The starting design was a nanobody that sat against a largely helical surface of a DUF1311 domain-containing protein from Alphaproteobacteria, holding it with CDR1, CDR2 and part of the framework.

Target: MIRKILAAALVAAPLSATSVLADADLGKEDSCKYQGQVMSAVQQARLDRVPQAQVEDTIRATSPDWPANFSNAIPQLTAHVYQMKRRDLKQYDLGEVFEAQCLENWEQIQTMKKNLADN

Starting nanobody: QVQLVETGGGLVQPGGSLRLSCTASGFPLSIFVNTWYRQAPGKQRELVAVIMPISGETNYTDSVRGRFTISRDNTKNMVYLQMNSLKPEDTAVYYCNVGSSDSWGQGTQVTVSS

Predicted starting complex, target first:
Amino acid sequence: MIRKILAAALVAAPLSATSVLADADLGKEDSCKYQGQVMSAVQQARLDRVPQAQVEDTIRATSPDWPANFSNAIPQLTAHVYQMKRRDLKQYDLGEVFEAQCLENWEQIQTMKKNLADN
Amino acid sequence: QVQLVETGGGLVQPGGSLRLSCTASGFPLSIFVNTWYRQAPGKQRELVAVIMPISGETNYTDSVRGRFTISRDNTKNMVYLQMNSLKPEDTAVYYCNVGSSDSWGQGTQVTVSS
Repeated sequence: MIRKILAAALVAAPLSATSVLADADLGKEDSCKYQGQVMSAVQQARLDRVPQAQVEDTIRATSPDWPANFSNAIPQLTAHVYQMKRRDLKQYDLGEVFEAQCLENWEQIQTMKKNLADN
Repeated sequence: QVQLVETGGGLVQPGGSLRLSCTASGFPLSIFVNTWYRQAPGKQRELVAVIMPISGETNYTDSVRGRFTISRDNTKNMVYLQMNSLKPEDTAVYYCNVGSSDSWGQGTQVTVSS
């Protein structure tokens, strides 16, 4: 009886689906907004001449409003942004670019993610 | 304006491998969605693989899943498509795309034939 209840409760889609749905509950607008904000923070750190090795700690120390898992992108963004020419950084608003790319490609990417998960 | 260059195509036997490369001058690839498409003779262009900015998440169309791998090298400003276990139905011109659909390269021919 306990194993049947435990299996239904633990294996029941609500618990696992709730964790997946919590990650998927971020809608397109919020997910894309946060991705843009992370990039904007990295761009600002470079413009402020924060040493590259200190960027992630500097940004995390600001206690940003975005969900913590979005900060996992900071090292990759930092590596690229810190190799860009400073003139190019002043020419592009990278936060706006990231948000726009996310919004513009959202449905295609979600369709392909669904196909991957169904395999 | 934006110039994309695909390289690495060629003639290969079934079961063989090729690695395609895409590079751009004048702008960073890693802040845009990067996509590989292909077009076989007489068919519509179809999506093959995608890699996301920031997260680097990847996805594939079903016919290539498990055989092809998209990747990006941010320091070289390059996107790759590793193609393994090639089949005759993979024969096509392969294109990389950046962000909006207006950012196309000239393509690279892949021919899989015995």

With residues numbered sequentially along each chain, CDR1 lay across the target's His80, Met84, Val97, Phe98 and Gln101. CDR2 ran from the target's Leu77 and Phe98 to Ile109, Met112 and Lys113, and the framework reached its Leu116 and Asn119. Nothing was measured in a laboratory; all structures and effects were computed predictions. Each candidate was compared with the template, the best design up to that point.

The first mutation, S30L, replaced a CDR1 serine that hydrogen-bonded to the target's His80. Predicted affinity was far lower, and no reliable binding arrangement emerged. Leucine's side chain cannot form that bond, and its bulk may also have fitted poorly.

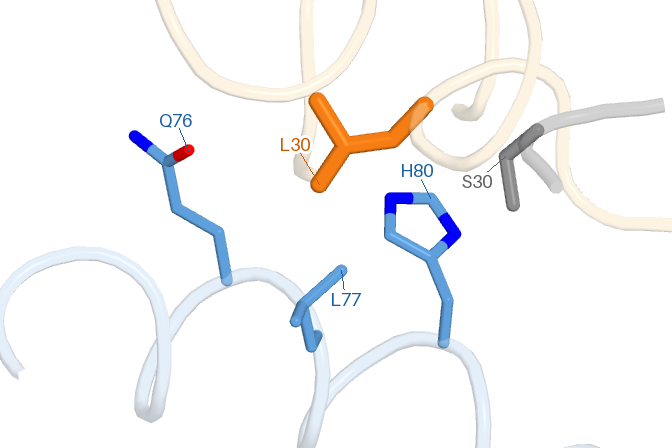
S30L beside the target's Gln76, Leu77 and His80, with the old side chain gray, the new one orange and target residues blue. In every panel, a dashed line is a polar contact in that particular model; the description keeps to bonds found in a majority of the models.

F27G removed a CDR1 phenylalanine that only grazed the target's Tyr92. The candidate was predicted to bind much more tightly and became the template. Gly27 was just as peripheral, but the binder's Phe32 now packed against Tyr92. Losing the ring, or gaining backbone freedom, probably let the loop settle more closely.

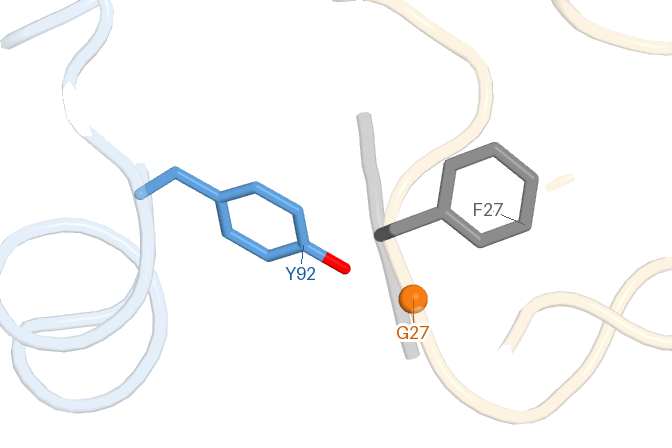
F27G beside the target's Tyr92.

In CDR2, S55G altered a serine at the fringe of the target's Gln76. Predicted affinity rose, and the mutation was carried forward. Little changed locally, but the binder's Ile31 gained a backbone hydrogen bond to the target's Gln101 and left Val97, while the binder's Ile54 left Met39. The benefit seemed indirect, perhaps a reseating of both loops.

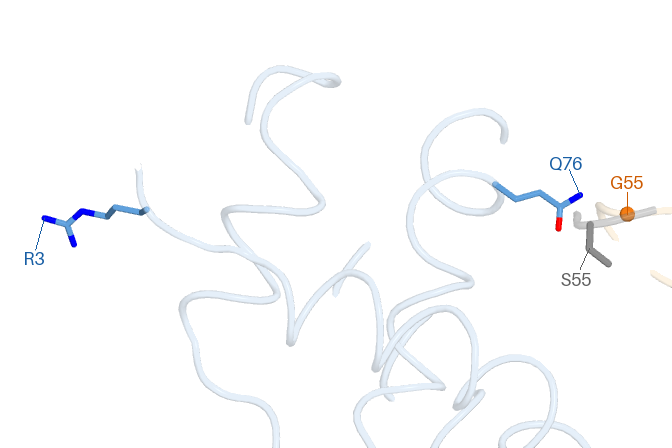
S55G with the target's Arg3 and Gln76.

P53G took away a CDR2 proline resting on the target's Phe98. Binding was predicted to be far weaker, with no dependable pose. Proline both stiffens a loop and offers a nonpolar face to an aromatic ring, and glycine presumably failed in both roles.

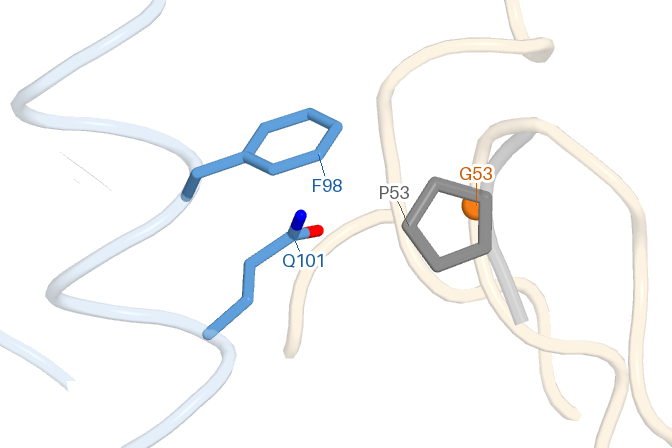
P53G laid onto the template's pose, near the target's Phe98 and Gln101.

I54L exchanged one isomer for another at a CDR2 position packed against the target's Gln76, His80 and Phe98. Predicted affinity fell. Leucine kept His80 and Phe98 but lost Gln76, and the nanobody shifted. Since the two residues are similarly hydrophobic, isoleucine's branching near the backbone was the likely advantage.

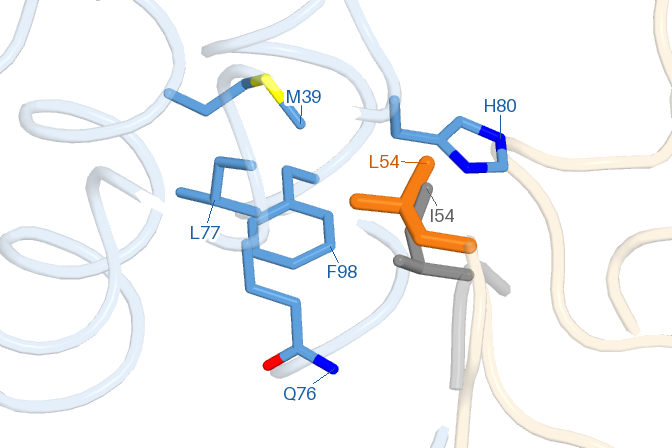
I54L among the target's Met39, Gln76, Leu77, His80 and Phe98.

S30G+G55S+E57G removed the hydroxyl bonded to the target's His80, restored the serine near Gln76, and deleted a CDR2 glutamate side chain that skimmed Met112 and Leu116. This candidate was predicted to bind more weakly. The His80 bond vanished, and the target's Gln101 lost both its bond to the binder's Ile31 and its packing with Val33. The binder's Ile31 and Ile54 returned to Val97 and Met39, respectively. Forfeiting hydrogen bonds was a plausible cost, though no single mutation could be blamed.

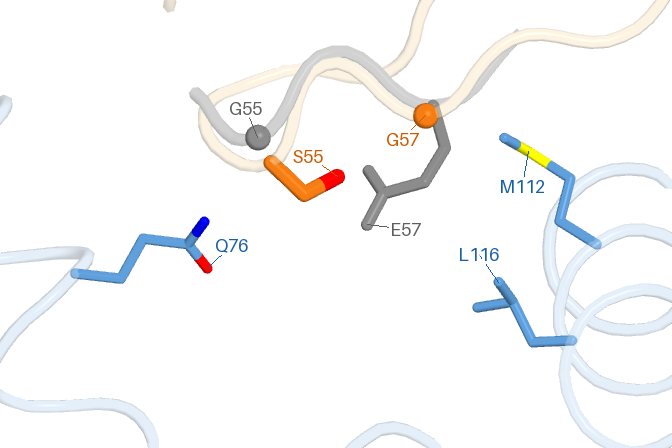
E57G and G55S with the target's Gln76, Met112 and Leu116.

S30N put a polar amide in place of the hydroxyl bonded to the target's His80. The predicted loss of affinity was large. Asparagine hardly reached the histidine, the binder's Ile31 gave up Met84 and its Gln101 bond for Val97, and its Ile54 lost Gln76. Polarity alone was apparently insufficient without serine's size and geometry.

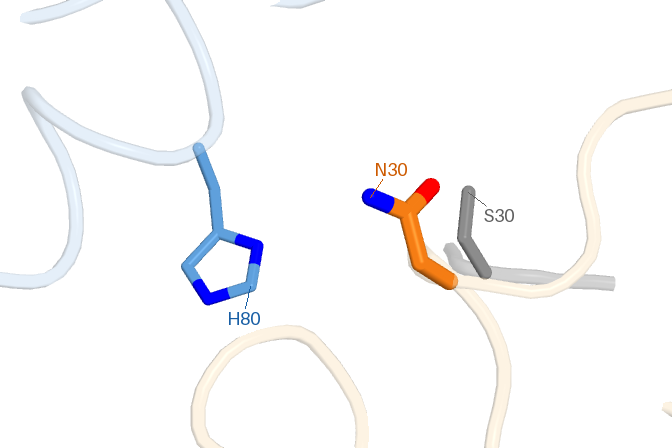
S30N at the target's His80, with the old binder laid onto the new pose.

G26F+I31V+V50I changed a CDR1 glycine at the edge of the target's Gln91 and Tyr92, an isoleucine that packed on Met84, Tyr92 and Leu94 and bonded to Gln101, and a CDR2 valine against Gln108. Much weaker binding was predicted. The pose moved, Phe26 remained marginal, and Ile50 met the target's Met112. Val31 lost Tyr92 and the Gln101 bond, while the binder's Phe32 and Val33 lost packing on Tyr92 and Gln101, respectively. New hydrogen bonds to the target's Tyr92, Glu104 and Gln108 apparently could not offset a loosened CDR1, but the mutations' separate effects were unresolved.

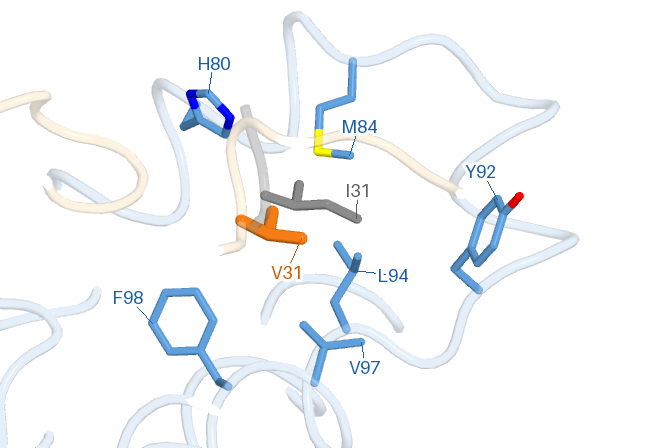
I31V among the target's His80, Met84, Tyr92, Leu94, Val97 and Phe98.

With S30Y, an aromatic ring replaced the serine bonded to the target's His80. Predicted affinity was lower. Yet tyrosine packed on the target's His80 and Met84, bonded to His80 through its own backbone, and formed hydrogen bonds to Asp88 and the Lys85 backbone. These contacts did not explain the decline, although they may have softened it relative to leucine and asparagine.

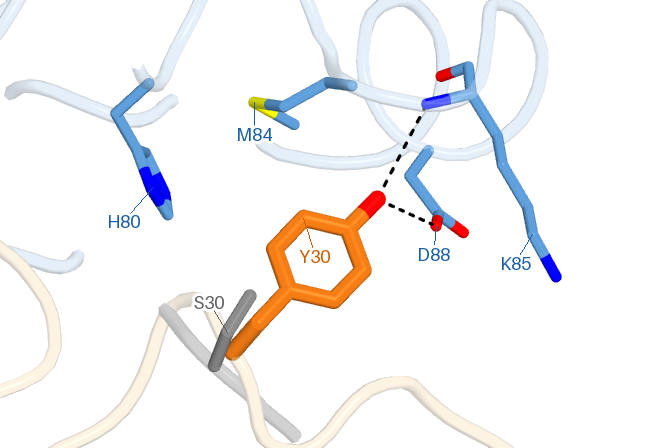
S30Y with the target's His80, Met84, Lys85 and Asp88.

I54Q made polar the side chain lying against the target's Gln76, His80 and Phe98. The candidate was predicted to bind far more weakly and could not be placed with confidence. Burying an amide beside Phe98 was probably costly, adding a chemical mismatch to the shape sensitivity seen with leucine.

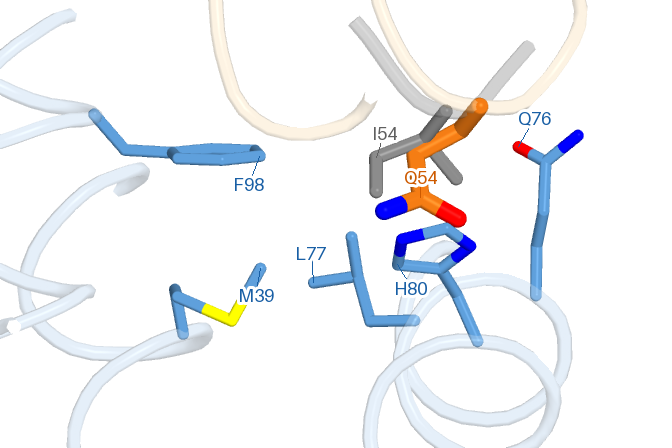
I54Q laid onto the template's pose, among the target's Met39, Gln76, Leu77, His80 and Phe98.

V33Q lengthened a CDR1 residue that packed on the target's Gln101 and Asn105 and bonded to Gln101 through its backbone. Affinity was predicted to drop. The bond and the Asn105 contact survived, but packing on Gln101 was lost and the pose shifted. Despite its polar neighbours, this position seemed to prefer a branched hydrocarbon.

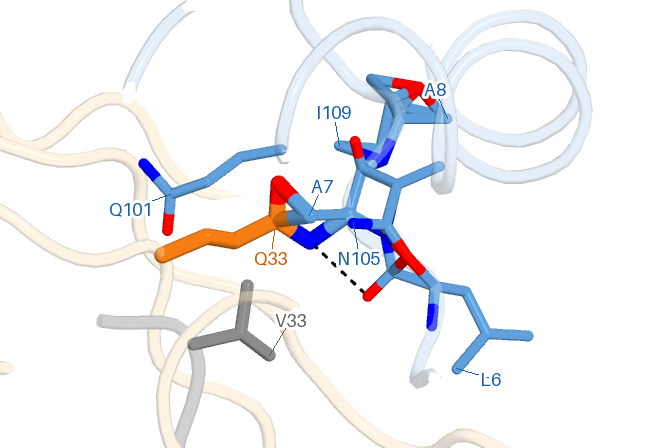
V33Q with the target's Leu6, Ala7, Ala8, Gln101, Asn105 and Ile109.

P28G removed the CDR1 proline packed against the target's Asp88 and Tyr92. Predicted affinity fell sharply, and no trustworthy complex resulted. Besides losing the ring's contacts, the mutation created a run of three glycines, which likely left the loop too flexible.

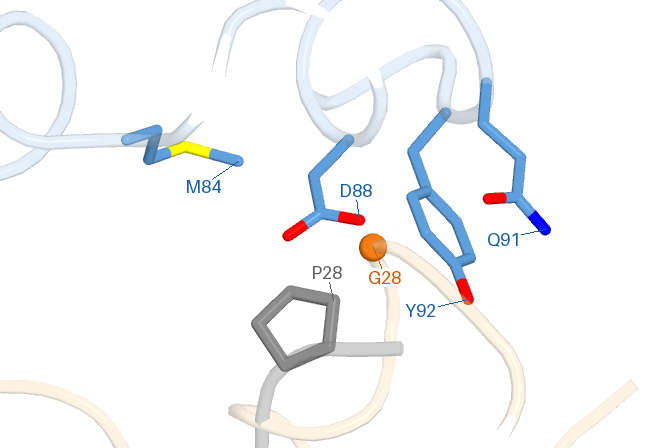
P28G laid onto the template's pose, near the target's Met84, Asp88, Gln91 and Tyr92.

G26L added a side chain where glycine had lightly brushed the target's Gln91 and Tyr92. The prediction was for weaker binding. Leucine found no real packing, and the binder's Ile31 traded its Gln101 bond for contact with Val97. As with phenylalanine earlier, bulk here gained no purchase and may have disturbed the loop.

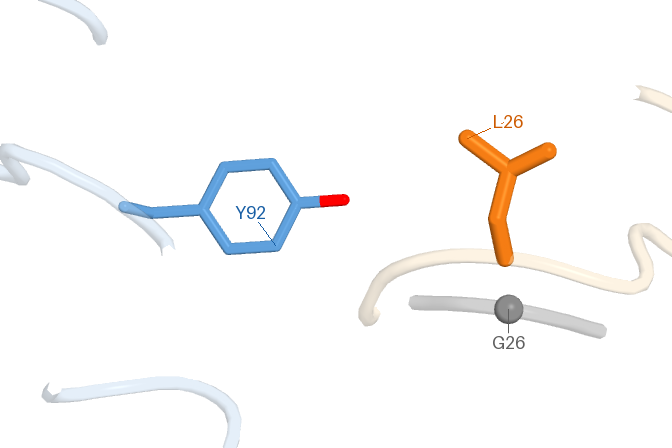
G26L beside the target's Tyr92.

V33I+N59L+G99Y changed the valine on the target's Gln101 and Asn105, a CDR2 asparagine that bonded to Gln108 and packed on Met112, and a CDR3 glycine barely in reach of Gln101 and Glu104. The combination was predicted to bind more tightly and became the template. In a shifted pose, Ile33 kept valine's contacts, Leu59 packed on the target's Ile109, Met112 and Lys113, and Tyr99 covered Ala100 and Gln101. The target's Met112 exchanged the binder's Met52 for Leu47 and Val50, while its Leu116 met the binder's Arg65. Broader nonpolar packing probably outweighed the lost Gln108 bond, though no mutation could be credited individually.

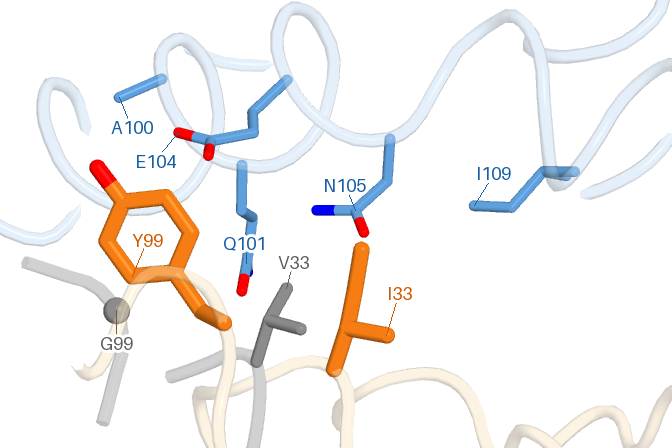
V33I and G99Y with the target's Ala100, Gln101, Glu104, Asn105 and Ile109.

Y99F removed the hydroxyl from the CDR3 ring lying on the target's Ala100 and Gln101. Predicted affinity was essentially unchanged, and tyrosine was retained. Phenylalanine kept both contacts and added Glu104, suggesting that the hydroxyl contributed little.

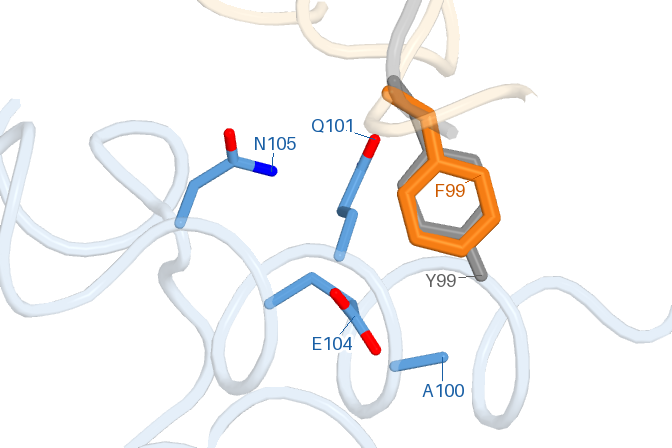
Y99F with the target's Ala100, Gln101, Glu104 and Asn105.

P53T substituted threonine for the proline on the target's Phe98. Predicted binding weakened greatly. Threonine still packed on Phe98 and even bonded to Gln101, but the binder's Ser30 now bonded to His80 through its backbone instead of its side chain, and its Phe32 left Tyr92. Together with the glycine result, this suggested that proline's control of loop shape mattered beyond the contact itself.

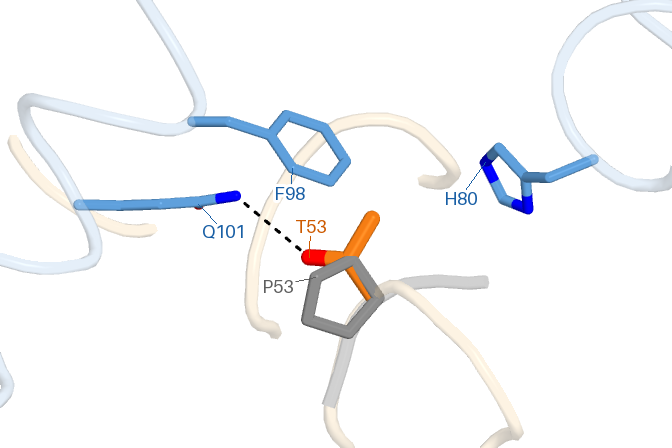
P53T with the target's His80, Phe98 and Gln101.

The best design overall carried F27G+S55G+V33I+N59L+G99Y. It had a confidently modelled interface and was predicted to bind far more tightly than the starting nanobody.

Final nanobody: QVQLVETGGGLVQPGGSLRLSCTASGGPLSIFINTWYRQAPGKQRELVAVIMPIGGETLYTDSVRGRFTISRDNTKNMVYLQMNSLKPEDTAVYYCNVYSSDSWGQGTQVTVSS

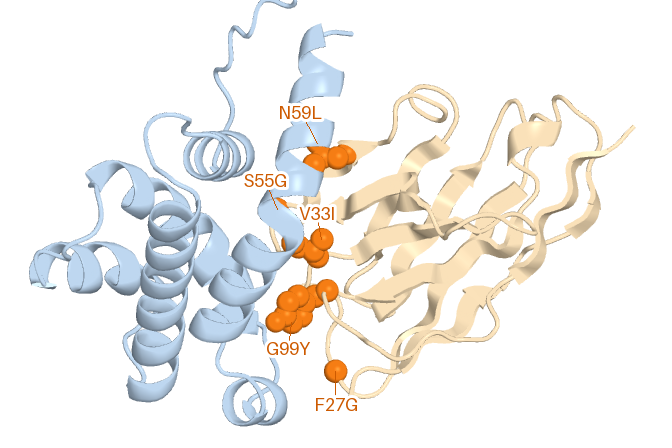
The final complex, with the target pale blue, the binder pale orange and side chains differing from the start as orange spheres.

The predictions favored a closely fitted CDR1 and CDR2. On the binder, that meant a small hydroxyl at position 30 for the target's His80, prolines at 28 and 53 against Tyr92 and Phe98, and isoleucine at 54 between His80 and Phe98. The binder's Ile31 and Phe32 supplied nonpolar packing around the target's Tyr92, and the backbones of positions 31 and 33 bonded to its Gln101. Glycine was preferred at binder positions 26, 27 and 55. As a group, a branched hydrocarbon at 33, leucine at 59 facing the target's Ile109 and Met112, and an aromatic ring at 99 over its Ala100 were also favored.

The predictions disfavored replacing either proline, enlarging positions 26 or 30, and placing glutamine at 33 or 54. Extra hydrogen bonds were no guarantee of higher predicted affinity, and this target appeared to reward added packing only while the loops kept their fit.